# Reading a minibinder's interface with a Mycoplasmatota chaperone

The target, a molecular chaperone from Mycoplasmatota or possibly one domain of it: MNIFLDTAGSDLVIILFNDDFKVLDYVHEQGVKQKVELLTQKFDDLMNFHNLSYFDIKSFYINKGPGFFTGVRIALVFARSIALWTNAKMYTTNTFLILKKQISKRLYVLDASGGKKYLLGQKTLLKGNIKNIENSISVDVNNKKTHDINYNLVINSFKNYQDIFTEEKILDITPLYVKKPQIGGLK

The starting design, a 66-residue minibinder with three helices: DEEDEEEDEEELKEKLRKIVKVIIEAEEEAEDPGEMDELIEKGLEKLEKEDPEVGRLAREIYESMR

Co-folded model of the target and the binder:
């Protein structure tokens, strides 16, 4: 059994799935403010309903952002803490890779709070490798309309997302933090 | 067997609650993003004093999130 966690945006998403990327069950809560407590509760409810222990989870799949700063940390803390004890594998994706599967836009725009937006051009998202994509994300204050993940599409067609995930070592994973470029080591 | 796994799982859940509590308390107390990392560090120091084994693990978990 495998688990997908996405807490990077305003929603809480948990997907229980098998090795063929077949969804067996899910949790989707919209507009969650206290994500950590709700994540723990909903994860345990899901596991108990299916008579699964934490040791039955072979792999955690994580959206590492970009997104809300605390939200990107929550899924990673939760999954990594379990995986270190159970030896589960960890896989990661990012928010723009998920959006790429759902919409076609010349410029992708995500909410970054505080009037800021994360920006990524379509050309880089379609043609770049993971490192190029991560290094090309920018943040700026603007009034552009944001693009939101449609999690109903993620849940109902999860197999289509199999190719956006990359295995990483448990302790090497970092949230995808987008900061303005530093010049000459300025803080 | 299942009995041993259930006892190991309960131990894991207890440790997980302690580790996750660090970020919960920091988020509740922080007034701005800059204060968050300082509060996490204070929480890790407290956890290390109360439960050194779990505190060491927590530092590894939080190491790359700064």
């Amino acid at each position: 059994m495998n688990i997908f966690l996405d807490t990077a945006g305003s929603d809480l998403v948990i997907i229980l799935f098998n090795d063929d990327f077949k969804v067996l069950d899910y949790v989707h809560e919209q507009g969650v403010k206290q994500k950590v407590e709700l994540l723990t509760q909903k994860f345990d409810d899901l596991m108990n309903f299916h008579n699964l222990s934490y040791f039955d989870i072979k792999s955690f799949y994580i959206n590492k952002g970009p997104g809300f700063f605390t939200g990107v940390r929550i899924a990673l803390v939760f999954a990594r803490s379990i995986a270190l004890w159970t030896n589960a594998k960890m896989y990661t994706t990012n928010t723009f890779l998920i959006l790429k599967k759902q919409i076609s836009k010349r410029l992708y725009v995500l909410d970054a709070s505080g009037g800021k937006k994360y920006l990524l051009g379509q050309k880089t998202l379609l043609k770049g490798n993971i490192k190029n994509i991560e290094n090309s994300i920018s943040v700026d204050v603007n009034n552009k309309k944001t693009h939101d993940i449609n999690y109903n599409l993620v849940i109902n067609s999860f197999k289509n997302y199999q190719d956006i995930f990359t295995e990483e070592k448990i302790l090497d994973i970092t949230p995808l933090y987008v900061k303005k470029p530093q010049i000459g080591g300025l803080k | 067997d299942e009995e041993d796994e259930e006892e190991d799982e309960e131990e894991l859940k207890e440790k997980l609650r302690k580790i996750v509590k660090v970020i919960i308390e920091a988020e509740e107390e922080a007034e701005d993003p800059g204060e968050m990392d300082e509060l996490i560090e204070k929480g890790l120091e407290k956890l290390e004093k109360e439960d050194p084994e779990v505190g060491r693990l927590a530092r590894e978990i939080y190491e790359s999130m700064r």

The site centres on a target helix bearing Arg73, Val77, Phe78, Arg80, Ile82 and Trp85, flanked by the target's Tyr54 and Phe55 and its loop around Pro175. The binder meets it mainly through helices 1 and 3.

Every structure and effect described here is predicted, and none rests on a binding measurement. Each variant is built from and compared with the reference, the best design so far.

## The arginine region and the Tyr54 patch

What happens with L16E+I24L+M65D?

Prediction: This variant is expected to reduce affinity sharply. Binder Met65 lies against target Arg73, Leu76, Val77 and Pro175, and aspartate trades that packing for salt bridges to Arg73 and Arg80. Binder Glu16 puts a charge where leucine meets target Phe78 and Ile82, while binder Leu24 adds contact with target Ile74 and Val77. Burying charges is the likely cost, though no single replacement can be blamed.

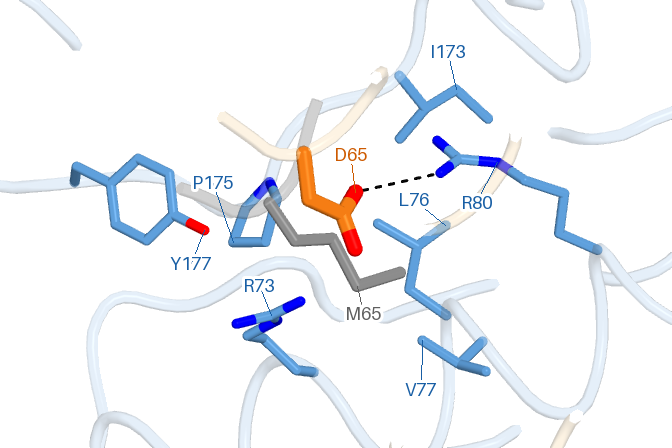
M65D, with the old side chain gray, the new one orange and target residues, including Arg73, Val77 and Arg80, blue. Each close-up shows one of several predicted models, with close polar atoms joined by dashes; the description keeps to bonds found in a majority of the models.

How does I40S+E60K+M65F fare?

Prediction: A large reduction in affinity is expected. Binder Ile40 and Glu60 only graze the target, whereas Met65 is closely surrounded. A rigid ring may not fit where flexible methionine does, but the variant cannot be placed reliably, so its new contacts are unknown.

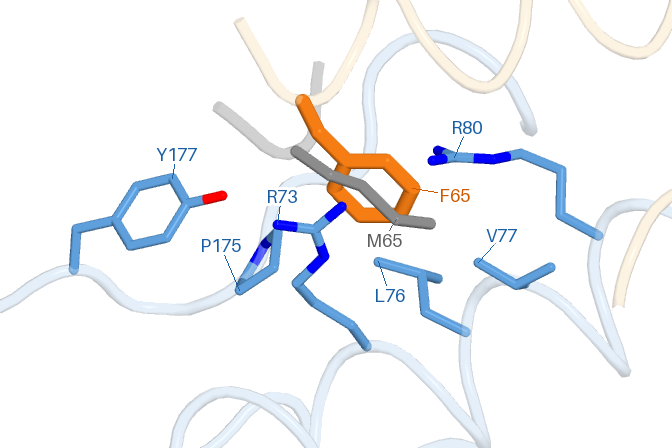
M65F among target Arg73, Leu76, Val77 and Pro175.

What does K13Y do on its own?

Prediction: It is expected to reduce affinity greatly. Binder Lys13, on helix 1, rests against target Tyr54, and with tyrosine no dependable complex emerges. Either the added bulk or the lost charge could be responsible.

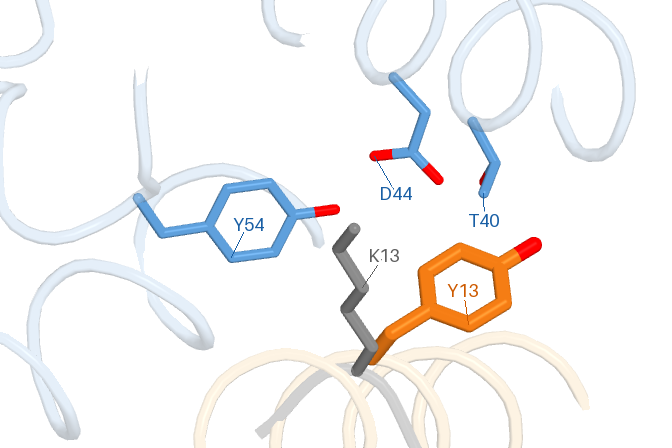
K13Y beside target Thr40, Asp44 and Tyr54.

Where does E9V+D37S+M65W lead?

Prediction: Expected affinity is strongly reduced. In the reference, binder Glu9 hydrogen-bonds to the backbone of target Tyr54, and binder Asp37 pairs with target Arg73. Valine cannot supply that hydrogen bond, serine has no charge, and tryptophan may crowd methionine's space. The binding arrangement is too uncertain to tell which matters.

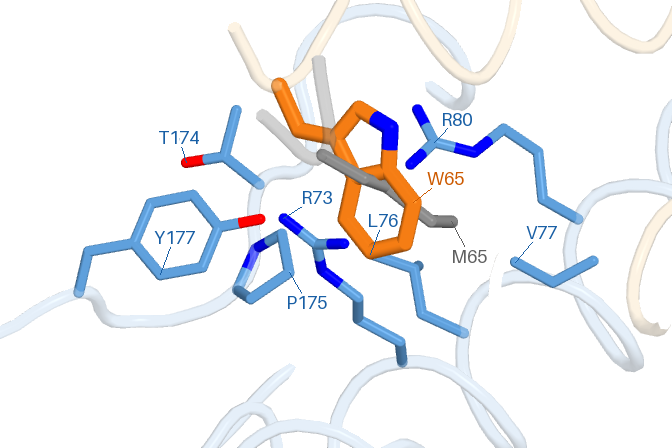
M65W with target Arg73, Val77, Pro175 and Tyr177.

## Helix 1 along the aromatic surface

What follows from L16I+Y62M+R66D?

Prediction: These replacements are expected to reduce affinity. Binder Ile16 keeps leucine's partners, target Phe78 and Ile82, and adds Tyr54 and Ser81, but nearby binder Leu12 loses target Ile82. Binder Met62 meets target Val77 as tyrosine does, while Asp66 gives up arginine's faint contact with target Tyr177. Isoleucine's branching near the backbone may disturb helix 1, though the contacts offer no clear explanation.

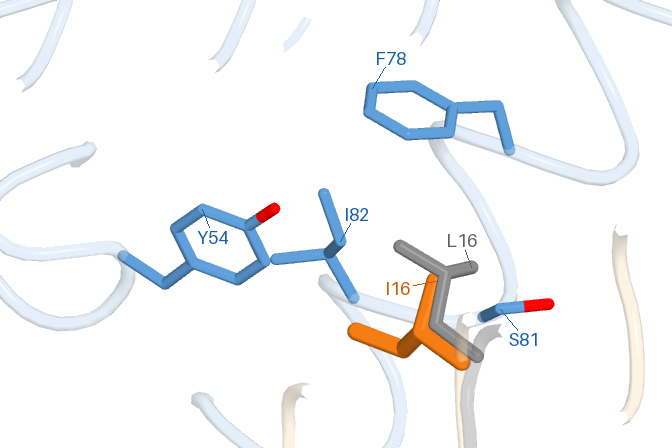
L16I against target Tyr54, Phe78, Ser81 and Ile82.

How does the interface respond to E9D+K15E+D37V?

Prediction: The combination is expected to reduce affinity markedly. Binder Asp9 still bonds to the backbone of target Tyr54, and Glu15 still touches target Trp85. Binder Val37, however, loses the salt bridge to target Arg73, and the backbone of binder Ile61 loses its hydrogen bond to target Arg80. These polar losses may contribute, as may the reversed charge beside the tryptophan.

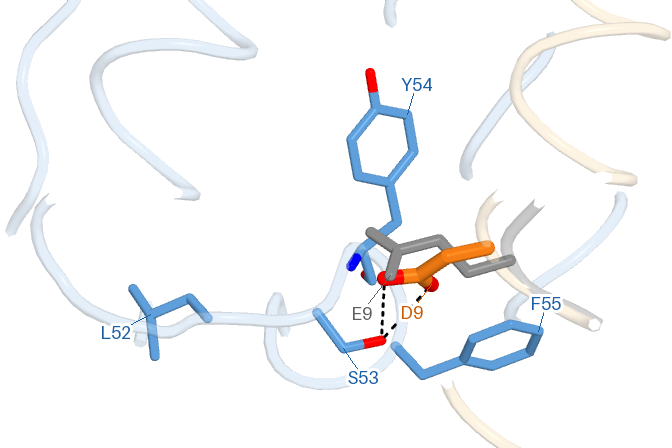
E9D near target Ser53, Tyr54 and Phe55.

What about K13M alone?

Prediction: It is expected to reduce affinity steeply. Methionine resembles lysine in length and could in principle lie against target Tyr54, yet no trustworthy complex results. Since tyrosine and methionine both fare poorly, the missing positive charge is a better common explanation than bulk.

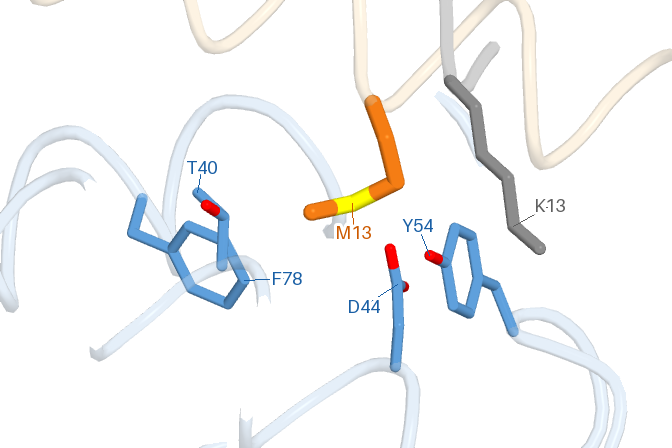
K13M with target Asp44, Tyr54 and Phe78.

What comes of L12F+L16T+M65Y?

Prediction: Affinity is expected to be much reduced. Binder Leu12 sits among target Tyr54, Ile82 and Trp85, with binder Leu16 next along the helix. The variant enlarges the first, makes the second smaller and polar, and puts a ring at binder position 65. Poor hydrophobic fit is plausible, but the binder's placement is unresolved.

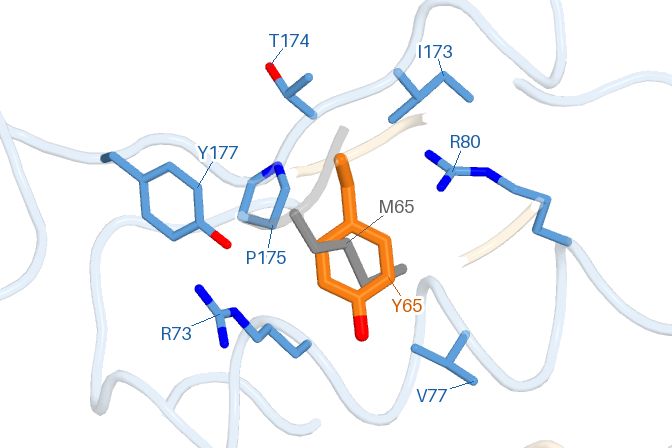
M65Y near target Arg73, Arg80, Pro175 and Tyr177.

What is the effect of K15R?

Prediction: This replacement is expected to enhance affinity, and the variant becomes the reference. At binder position 15, lysine and arginine both lie against target Trp85, so no new partner explains the gain. Arginine's flat, positive guanidinium group may simply sit better on the indole ring.

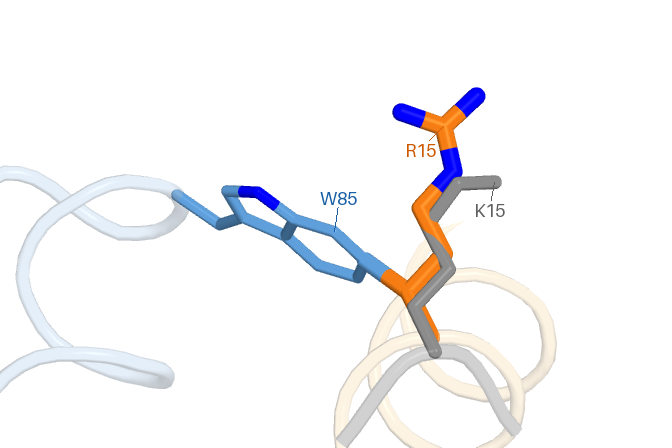
K15R beside target Trp85.

## The central hydrophobic face

With Arg15 in the binder, what does D1N+V20L+E27T do?

Prediction: Enhanced affinity is expected, and all three replacements enter the reference. Binder Val20 only brushes the target, whereas the longer leucine reaches target Val36, Val77 and Phe78. Binder Asn1 and Thr27 make no lasting contact. Elsewhere, binder Lys13 gains a salt bridge to target Asp44 and binder Glu28 no longer sits near the like charge of target Glu37, although binder Asp37 loses its bridge to target Arg73. Better hydrophobic filling is a reasonable explanation, but the credit belongs to the set.

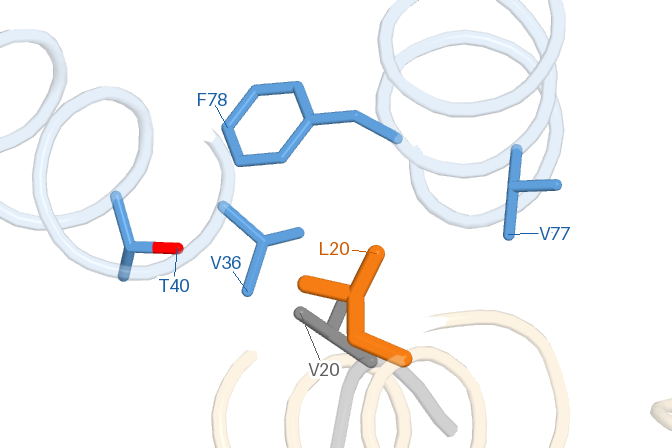
V20L among target Val36, Thr40, Val77 and Phe78.

How does E5V+L16I+I61D compare?

Prediction: It is expected to reduce affinity severely. Binder Ile61, on helix 3, covers target Val77, Arg80, Ser81 and Leu84. Aspartate forms a salt bridge with Arg80 but abandons the rest. Binder Val5 has no stable partner, and Ile16 again adds target Tyr54 and Ser81. As with M65D, an ion pair seems a poor exchange for nonpolar packing, though neither replacement is tested alone.

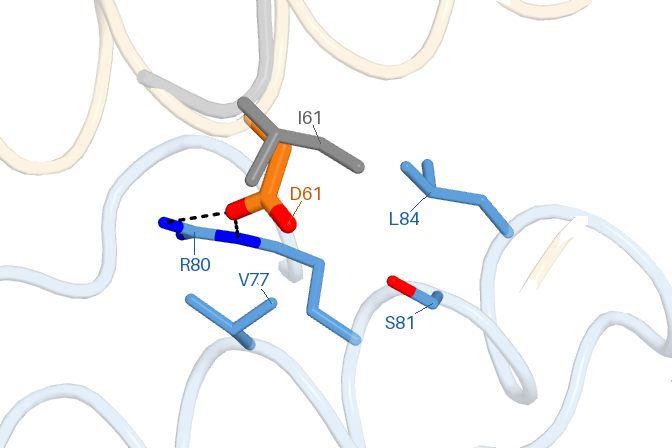
I61D facing target Val77, Arg80, Ser81 and Leu84.

## The flanks near Trp85, Phe69 and Leu171

What results from D8I+R15I+M36I?

Prediction: The variant is expected to reduce affinity. Binder Ile8 keeps target Phe55 and adds Trp85, while binder Ile15 touches that tryptophan without arginine's charge. On helix 2, Ile36 retains target Phe69 but exchanges Arg73 for Thr70. Binder Lys13 also loses its bridge to target Asp44. The lost charged interactions may outweigh the extra nonpolar contact.

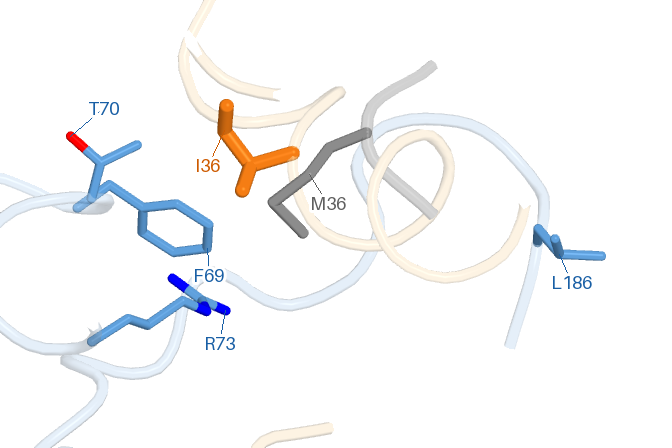
M36I near target Phe69, Thr70 and Arg73.

And I40M+E60D+R66S?

Prediction: Reduced affinity is expected. Binder Glu60 rests on target Leu171, which the shorter aspartate scarcely reaches. Binder position 40 stays at the fringe of target Arg73, and binder Ser66 drops a marginal contact with target Tyr177. Thinner packing at the rim may be the cost, despite a new hydrogen bond from binder Thr27 to target Arg73.

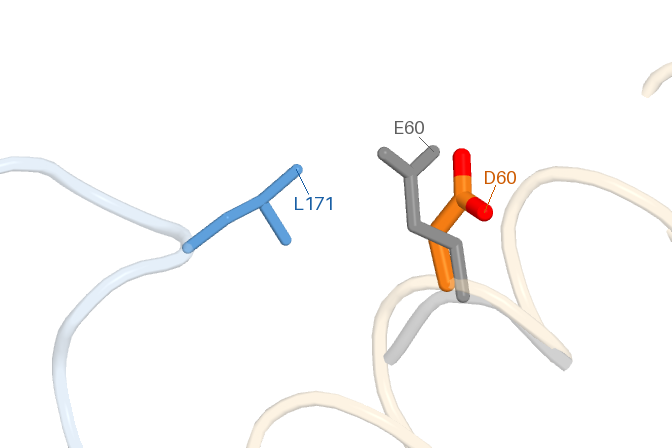
E60D beside target Leu171.

What does L12E do by itself?

Prediction: It is expected to reduce affinity drastically. In the reference, binder Leu12 nestles among target Tyr54, Phe55, Ile82 and Trp85, and glutamate keeps only Trp85. Binder Asp8, Lys13 and Leu20 lose contacts too, suggesting that a charge in this hydrophobic cluster unsettles much of helix 1.

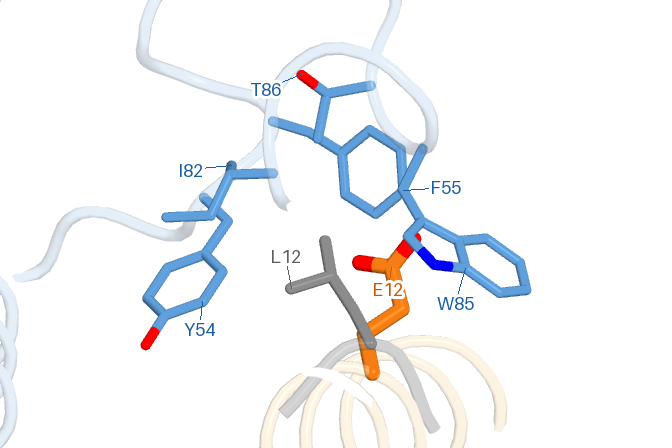
L12E among target Tyr54, Phe55, Ile82 and Trp85.

Which way does M36Q+L57V+S64A go?

Prediction: Together they are expected to enhance affinity, and all are kept. Binder Gln36 preserves methionine's contact with target Phe69, leaves Arg73 and hydrogen-bonds to Thr70. Binder Ala64 loses serine's hydrogen bond to target Arg80 but retains target Leu171 and a backbone bond to Thr174. Binder Val57, like leucine, only skims target Leu84. The new hydrogen bond and alanine's preference for helices could both help, but their effects cannot be separated.

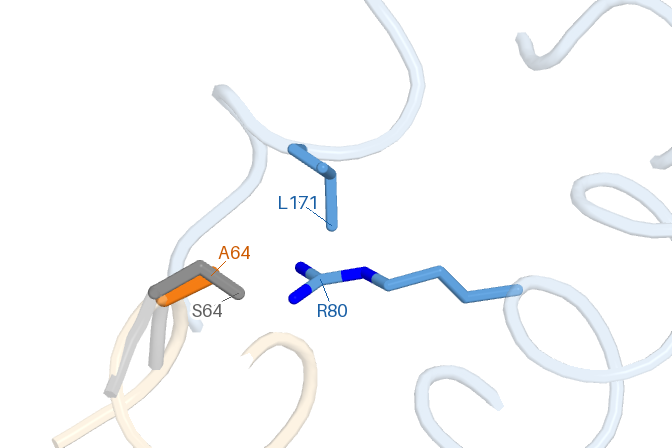
S64A with target Arg80 and Leu171.

## The whole interface

The best design overall carries D1N+K15R+V20L+E27T+M36Q+L57V+S64A, a set expected to enhance affinity greatly over the start, and its interface is modelled with confidence.

Its sequence: NEEDEEEDEEELKERLRKILKVIIEATEEAEDPGEQDELIEKGLEKLEKEDPEVGRVAREIYEAMR

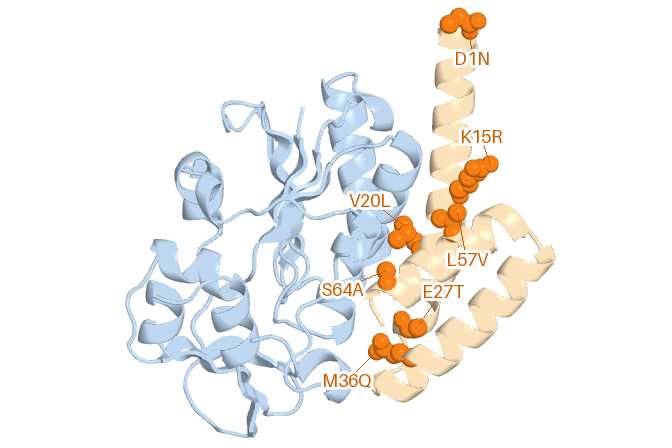
The final complex, with the target pale blue, the binder pale orange and side chains that differ from the start as orange spheres.

What does this target want from a binder? The predictions favor a nonpolar face made of binder Leu12, Leu16, Leu20 and Ile24 on helix 1, with Ile61 and Met65 on helix 3. These cover the target from Val36 and Val77 across to Tyr54 and Trp85. Of these positions, only Leu12 is tested in isolation.

Around that face, single replacements support lysine at binder position 13, near target Asp44 and Tyr54, and arginine at 15, against target Trp85. Less direct evidence favors binder Gln36 as a hydrogen-bond partner for target Thr70, binder Asp37 opposite target Arg73 (their salt bridge is present again in the final model), and a small residue at binder position 64.

The predictions argue against glutamate at binder position 12 and against exchanging Lys13 for tyrosine or methionine. With the caution due to combined replacements, they also disfavor acids at binder positions 16, 61 and 65, isoleucine at 16, and aromatic rings at 65. Even beside the target's arginines, they favor keeping well-fitted hydrophobic side chains over trading them for salt bridges.